A nanobody against a WYL domain-containing protein from Myxococcota

The surface covered by this nanobody was a stretch of β-strands and neighbouring loops, mixing aromatic and proline rings with charged side chains. It belonged to a WYL domain-containing protein from Myxococcota.

The target: MSRADRLMDLVDVPRVREGAGAPPPELLRLFERAFTGGVGLGFAYVHREGHATMRRVEPHGLLVEPPVWYVVARDVDKGEPRTFRMDRIARPRLLPEVQFRPDPALVDAQLPDRERWRPLTAP

The starting nanobody: QVQLVESGGGLVQVGGSLRLSCVVSGSVEDLDLMGWYRQAPGKRREMVADIFDNGITRYAGSVKGRFTISRDNAKKTSYLQMNNVKPEDTGVYYCRLIALGFYWGQGTQVTVSS

A model of the two together, with the target as the first chain:
């Protein structure tokens, strides 16, 4: 299964549109560029209590739990898998100096029931 | 280290009730989604119920109207109230957490007897 196929397996476009929680198009576009290009993503992450921290990540996939979207990533500085809410990501930018290969295992660990998201886009 | 401890599983008669609890121990950042999954022998693990930090809930169609998920943020605990249980509810129930990290519990067995 290719990296592109795994992303499409995680996203059900009609359900996402009904959920009304889709991330800003710019953020989603930057994620796609980072993921397909194998380069990092940098952003300010606004925590639940309102403070922000700066994050440098390897974006390994998306997890959509309507109405919430998450980036499944490895935090470069902490070396740990993290799950970032996309509606809490601010000022995203590509980090070409961070290079990685997407790892499906990080996403699989989060979605043991991903079969419920069988893609409508499967040709 | 973050640990998820499920409790409340056991044997329950068809039509009966059972309440599962999941307690989060340790330091966790940005606790957002708390949920329950289940797995019957030979089957895939399936979502049962989720509850977000803002109180929005989601249920699998097979349990909607019979199960209720709730949470106590002060105790970092989620609850799954299982009412009118059926034989197909038998399985291992796993607590799941989405925070800044992602975590799974070890599971608790629920067995529905006729």
């Amino acid at each position: 299964m290719s990296r592109a196929d795994r992303l499409m397996d995680l996203v059900d476009v009609p359900r996402v549109r009904e959920g009304a929680g889709a991330p800003p198009p710019e953020l989603l576009r930057l994620f796609e560029r980072a993921f397909t290009g194998g380069v990092g993503l940098g952003f300010a992450y606004v925590h639940r209590e309102g403070h922000a921290t700066m994050r440098r990540v390897e974006p390994h996939g998306l997890l959509v739990e309507p109405p919430v979207w998450y980036v499944v990533a490895r935090d470069v500085d902490k070396g740990e898998p993290r799950t970032f809410r996309m509606d809490r990501i601010a000022r995203p930018r590509l980090l070409p100096e961070v290079q990685f290969r997407p790892d499906p295992a990080l996403v699989d660990a989060q979605l043991p029931d991903r079969e419920r998201w069988r893609p409508l886009t499967a040709p | 280290q973050v640990q998820l401890v499920e409790s409340g599983g056991g044997l329950v008669q068809v039509g009966g009730s059972l309440r599962l609890s999941c307690v989060v121990s340790g330091s966790v950042e940005d606790l957002d989604l708390m949920g329950w999954y289940r797995q019957a022998p030979g089957k895939r693990r399936e979502m049962v119920a989720d509850i977000f930090d803002n109180g929005i809930t989601r249920y699998a169609g097979s349990v909607k109207g019979r199960f209720t998920i709730s949470r106590d943020n002060a105790k970092k605990t989620s609850y799954l109230q299982m009412n009118n249980v059926k034989p197909e509810d038998t399985g291992v129930y796993y607590c799941r957490l989405i925070a800044l990290g992602f975590y799974w519990g070890q599971g608790t067995q629920v067995t529905v007897s006729s």

Residues are numbered sequentially along each chain, not by an antibody scheme. Every structure and outcome here was computed, so these are plausible predictions that no measurement has verified.

At the start, the binder's CDR1 lay against target His47, Tyr70 and Arg85, its CDR2 covered Glu65 to Val68, and its CDR3 ran beside the strand carrying Thr83. Each mutant was compared with its parent, the best design up to that point.

1. Once L100D was introduced, the predicted interaction weakened greatly. Leu100, in CDR3, had rested against target Tyr45 and Phe84 and made a backbone hydrogen bond with Thr83. With aspartate, no reliable pose emerged. Trading a greasy side chain for a charge beside aromatic rings may have been too costly in this parent.

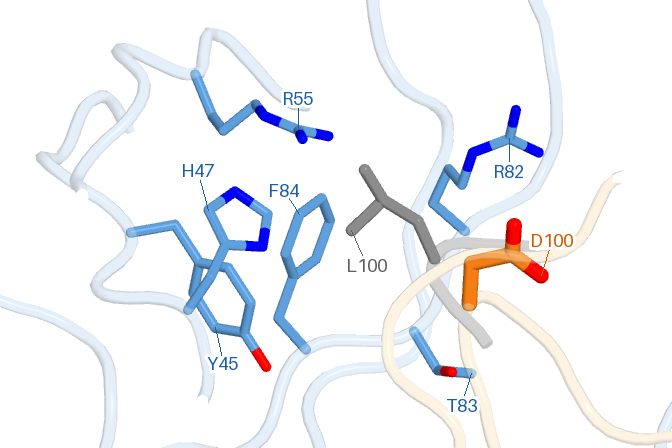
L100D near target Tyr45, Thr83 and Phe84, with the old side chain gray, the new one orange and target residues blue. Each close-up shows one of several predicted models, with close polar atoms joined by dashes; the text goes by what most predictions agree on, which may be fewer bonds.

2. F52S gave what was predicted to be a poorer binder than the parent. The CDR2 ring of Phe52 had covered target Glu65, Pro67 and Val68. Serine made no lasting contact, and binder Arg58 stopped lying against Glu65. A small polar group presumably could not replace that broad nonpolar face.

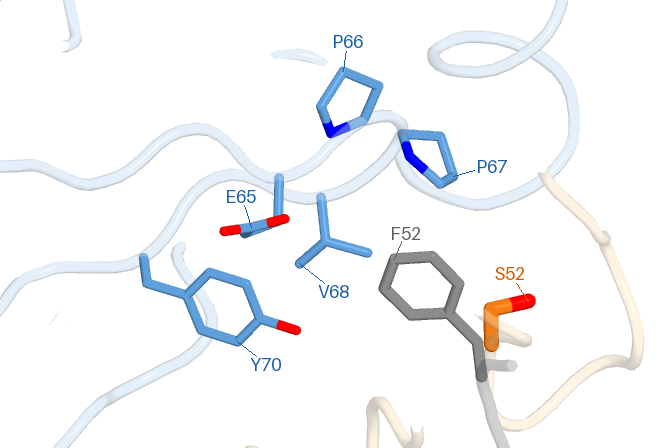
F52S with target Glu65, Pro67 and Val68.

3. The L33G complex was predicted to hold together less tightly than the parent's. Leu33, in CDR1, had leaned on target Glu65, whereas glycine made no stable contact. The pose shifted: binder Glu29 found salt bridges with target Arg55 and Arg82, but Asp32 lost its hydrogen bond to target Tyr70, and Phe52 left Glu65 and Pro67. The leucine probably helped seat the neighbouring loops.

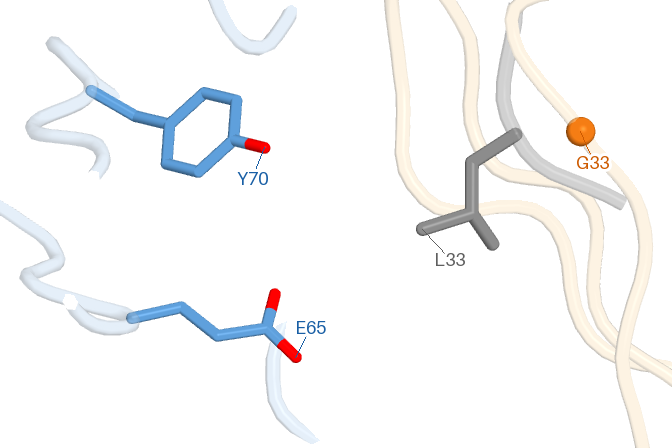
L33G with target Glu65 and Tyr70.

4. The I98R mutant was expected to bind less strongly. Ile98, in CDR3, had nestled against target Tyr70 and Thr83, and arginine found no steady partner. The binder moved, again pairing its Glu29 with target Arg55 and Arg82, while its Asp32 lost both Tyr70 and Arg85. A long, charged side chain seemed ill suited to this spot.

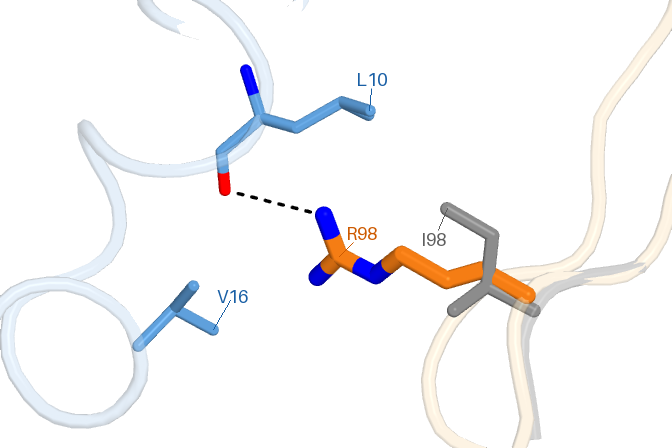
I98R with target Leu10 and Val16, the old binder laid onto the new pose.

5. Once F52Y was made, predicted binding fell sharply. Tyrosine added only a hydroxyl to the ring that had covered target Glu65, Pro67 and Val68, yet the model could no longer place the binder with confidence. The extra bulk or polarity may have been responsible, but no contacts were available to show how.

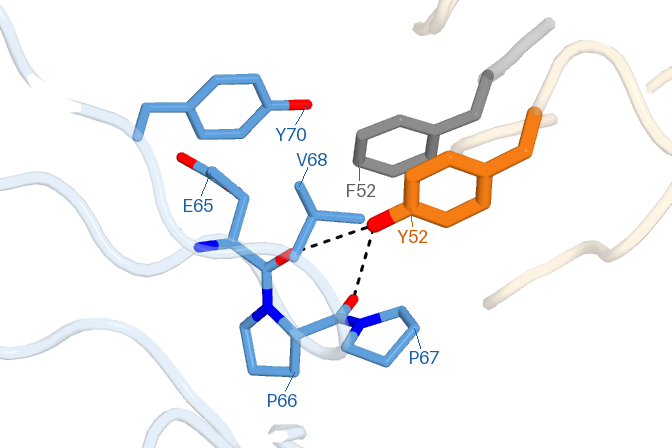
F52Y with target Glu65, Pro67 and Val68.

6. F102L yielded what was predicted to be a better binder than the parent. Phe102, in CDR3, had touched target Ala109 and Gln110, and leucine kept only Gln110. Binder Asp53 gained a salt bridge with target Arg85, while Ile56 left target Pro67 and Arg96 lost its hydrogen bond to the Gln110 backbone. The smaller side chain may have fitted more easily, though this mixed exchange did not clearly explain the gain. This mutant became the parent.

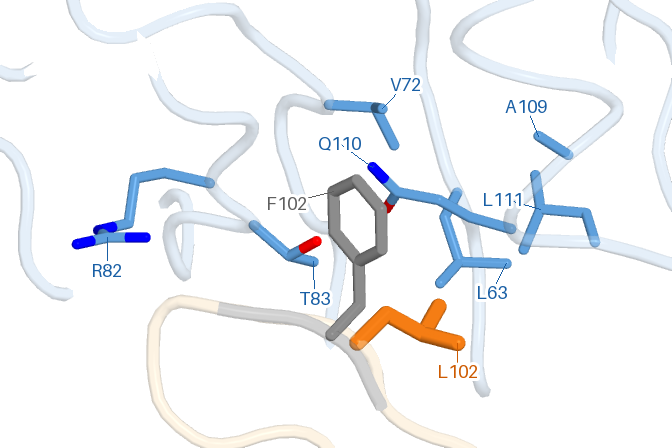
F102L with target Leu63, Ala109 and Gln110.

7. The I56L+L100D complex was predicted to be tighter than the parent's. In CDR2, Leu56 reached target Pro67, which isoleucine had ceased to touch. Asp100 gave up target Tyr45 and Phe84 but kept the backbone hydrogen bond with Thr83. Binder Leu102 gained target Leu63, while the Asp53 bridge to target Arg85 and the Ile98 contact with Thr83 disappeared. L100D had done badly alone in the starting design, so its effect seemed to depend on context, and neither mutation could be credited separately. Both were carried forward with F102L.

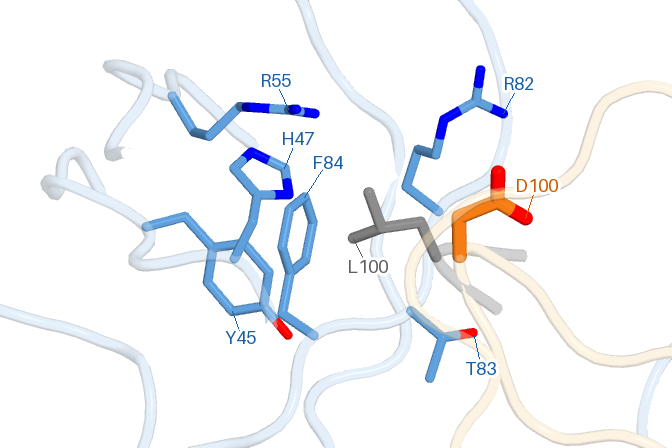
L100D with target Tyr45, Thr83 and Phe84.

8. The I98F mutant was predicted to bind far less strongly. Ile98 had still been resting on target Tyr70, and with phenylalanine the model found no convincing arrangement. One ring might have stacked on another, but taken with the arginine result, this suggested little room for a larger side chain.

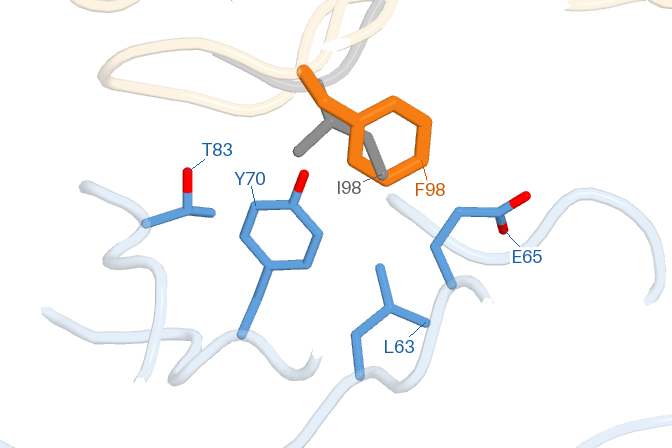
I98F with target Leu63, Glu65, Tyr70 and Thr83.

9. Once F52N was introduced, the modelled interaction weakened. In this parent Phe52 spanned target Glu65, Pro66, Pro67 and Val68, and asparagine held on to none of them. Binder Leu56 also came away from Pro67, and Arg58 no longer lay against Glu65. The ring apparently supported its CDR2 neighbours as well.

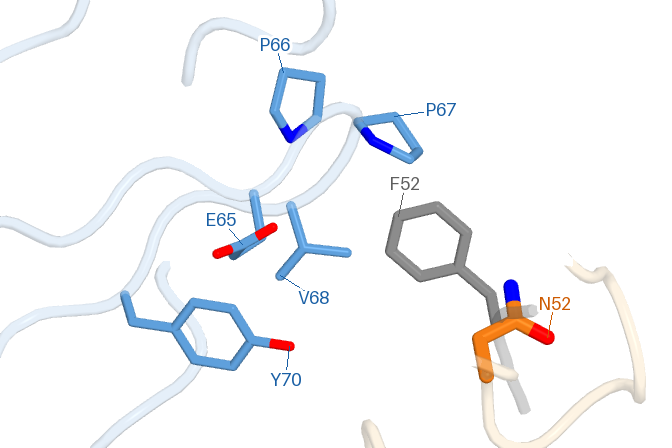
F52N with target Glu65 to Val68.

10. A99P made for what was expected to be a far poorer binder. Ala99, in CDR3, had only grazed target Thr83, yet proline left no trustworthy pose. Proline restricts the backbone, so it may have distorted the loop just where the next residue, Asp100, hydrogen-bonded to Thr83.

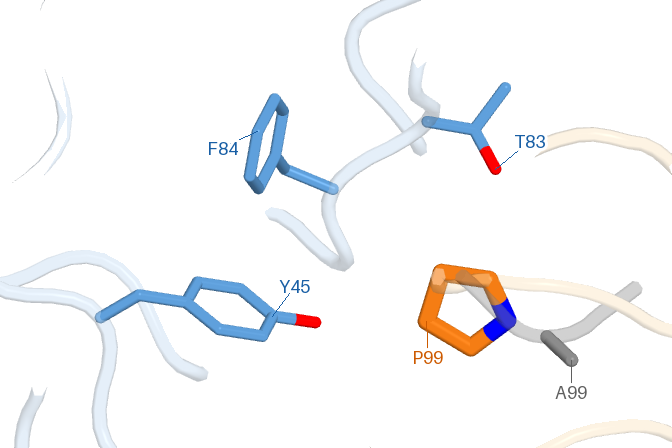
A99P with target Tyr45, Thr83 and Phe84.

11. The D53E+R58V complex was predicted to be much looser than the parent's. In CDR2, Glu53 preserved the aspartate's salt bridge with target Arg48. Arg58, although close to the like charge of target Arg15, had bridged to Glu65 and hydrogen-bonded to the Pro66 backbone, whereas valine merely brushed Pro66. Binder Tyr37 also lost target Pro112. Removing the arginine looked the likelier cause, but neither mutation was tested alone.

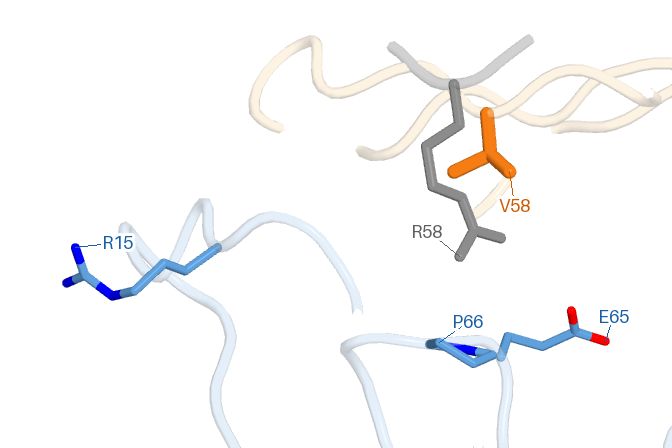
R58V with target Arg15, Glu65 and Pro66.

12. The F52L mutant was computed to bind less strongly. Of the target stretch from Glu65 to Val68 that phenylalanine had covered, leucine reached only Val68. Binder Asp53 gained a salt bridge with target Arg85 and Arg58 settled against Pro66, but Tyr37 left target Pro112. Being hydrophobic was apparently not enough without the ring's breadth.

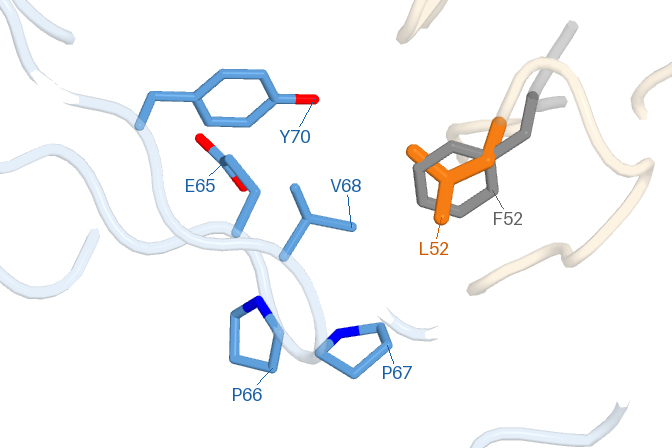
F52L with target Glu65 to Val68.

13. Once D30N+F52Y was introduced, predicted binding dropped steeply. Asp30, in CDR1, had hydrogen-bonded to target His47 and the Arg48 backbone, close to the like charge of Glu49, while Phe52 had covered Glu65 to Val68. Asparagine could in principle have eased that repulsion, but no dependable pose remained. Because F52Y alone had done similar damage earlier, this said little about D30N.

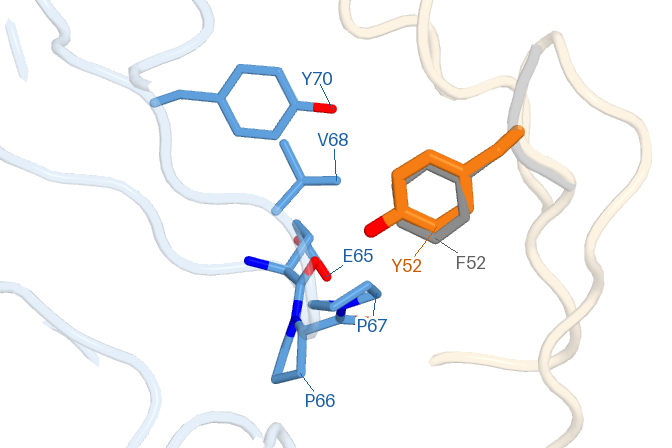
F52Y with target Glu65 to Val68, the mutant laid onto the earlier design's pose.

14. D53G+L56P produced what was modelled as a poorer binder than the parent. Glycine gave up the Asp53 salt bridge and scarcely reached target Arg48, and proline lost the Leu56 contact with target Pro67. Binder Phe52 also slipped off target Glu65. Either lost contact, or a change in the CDR2 backbone, could have accounted for the decline.

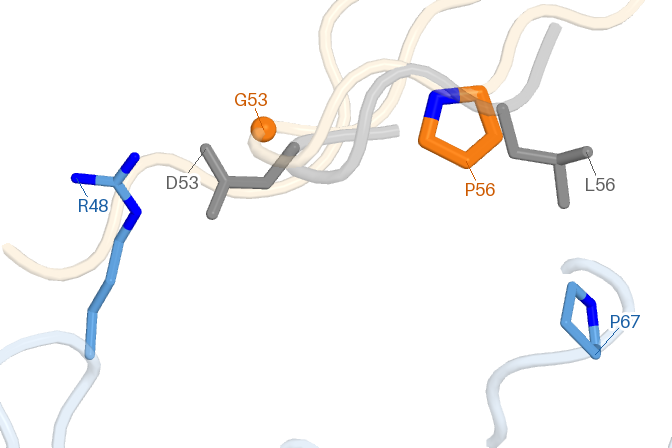
D53G+L56P with target Arg48 and Pro67.

15. The L102E complex was predicted to be less tight than the parent's. Leu102 had by now been sitting against target Leu63, Thr83 and Gln110. Glutamate retained only Gln110, and binder Tyr37 lost target Pro112. A carboxylate was presumably a poor match for this partly nonpolar patch.

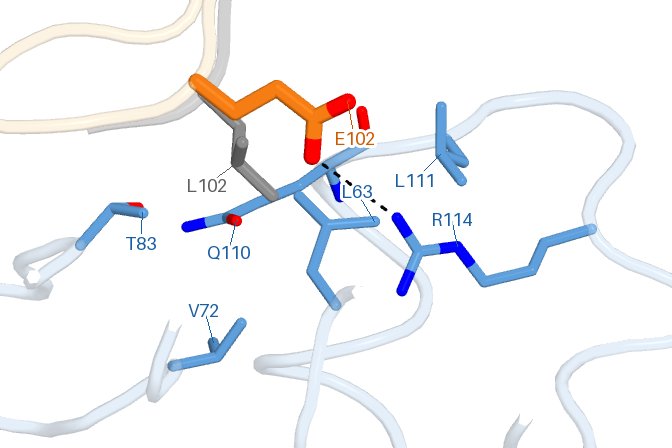
L102E with target Leu63, Thr83 and Gln110.

16. The I98V+D100S mutant was expected to bind less strongly. Val98 kept target Tyr70 and added Leu63. Ser100 kept the backbone bond with target Thr83 and added contact with Arg82, including a hydrogen bond from its backbone. Binder Glu29 also bridged to Arg82, and the Leu31 backbone bonded to target Arg48. These added contacts did not explain the decline, and the two mutations could not be separated.

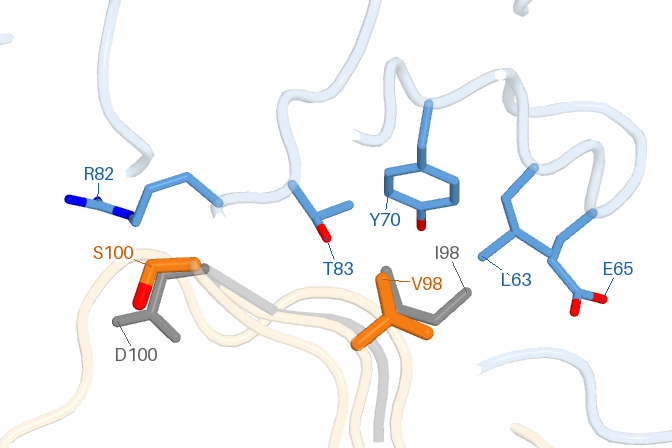
I98V+D100S with target Leu63, Tyr70, Arg82 and Thr83.

17. Once D50E was made, the computed interaction weakened. Asp50, in CDR2, had already sat near the like charge of target Glu65. Glutamate stayed near it, and binder Arg58 lost its contact and salt bridge with Glu65. The longer acid may have competed for the arginine or pushed Glu65 away.

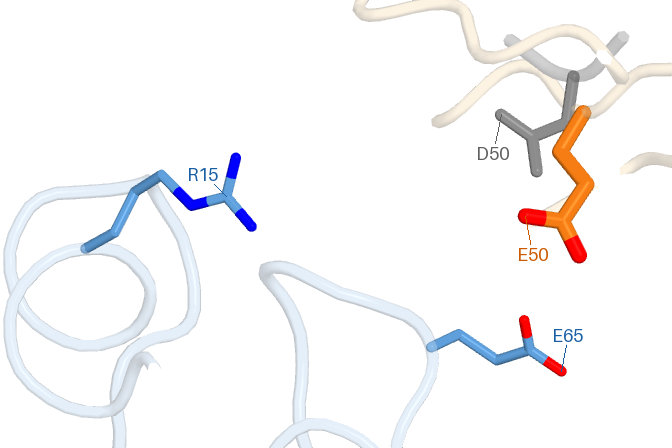
D50E with target Arg15 and Glu65.

18. F52Y, now alone in the current parent, gave what was predicted to be a far poorer binder. This time there was a pose: tyrosine lay against target Glu65, Pro67 and Val68, as phenylalanine had, and hydrogen-bonded to the backbone of Glu65 and Pro66, though it no longer rested on Pro66. These contacts did not explain so large a loss, but the outcome agreed with the earlier tyrosine mutants.

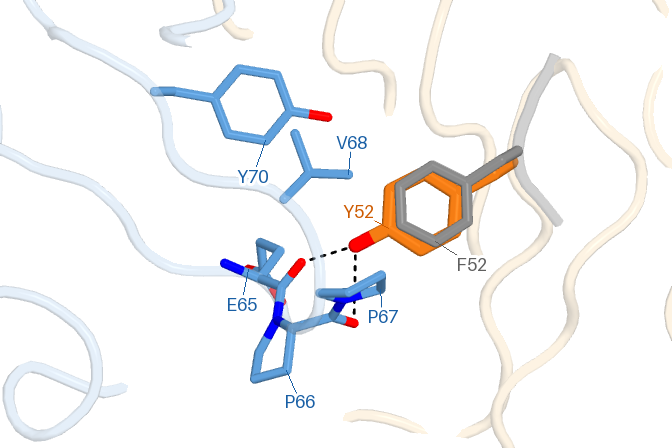
F52Y with target Glu65 to Val68.

The best design overall was mutant 7, carrying I56L+L100D+F102L. It was predicted to bind far better than the starting nanobody, and its interface was modelled with confidence.

Its sequence: QVQLVESGGGLVQVGGSLRLSCVVSGSVEDLDLMGWYRQAPGKRREMVADIFDNGLTRYAGSVKGRFTISRDNAKKTSYLQMNNVKPEDTGVYYCRLIADGLYWGQGTQVTVSS

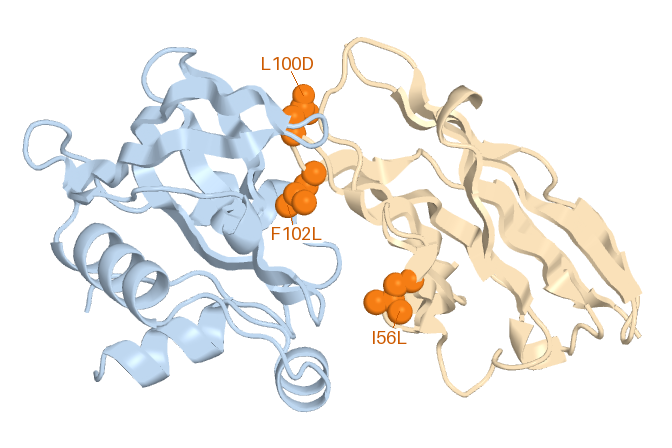
The whole final complex, with the target pale blue, the binder pale orange and the side chains that differ from the start as orange spheres.

So what did this target want from a binder? Over target Glu65 to Val68, the predictions favored phenylalanine at binder position 52, ahead of every smaller or more polar replacement tried. Around target Glu65, they favored keeping binder Leu33 and Arg58, with Leu56 against the nearby Pro67. In CDR3 they favored medium-sized aliphatic side chains: Ile98 on target Tyr70, and Leu102 against Leu63, Thr83 and Gln110. Position 100 kept its backbone bond to Thr83 with different side chains, but aspartate was favored there only alongside Leu56 and Leu102.

Polar contacts completed the modelled interface, although none of these side chains was tested alone. Binder Asp30 met target His47, Asp32 met Tyr70 and Arg85, Asp53 met Arg48, and Arg96 met Glu65. From the framework, Arg44 paired with target Asp113 and Glu115, while Tyr37 and Trp104 lay against Pro112.

The predictions argued against tyrosine at binder position 52, large side chains at 98, proline at 99, glycine at 33, glutamate at 102 and a longer acid at 50. Overall they favored a close fit that preserved the existing pose, and extra hydrogen bonds or salt bridges were no guarantee of stronger predicted binding.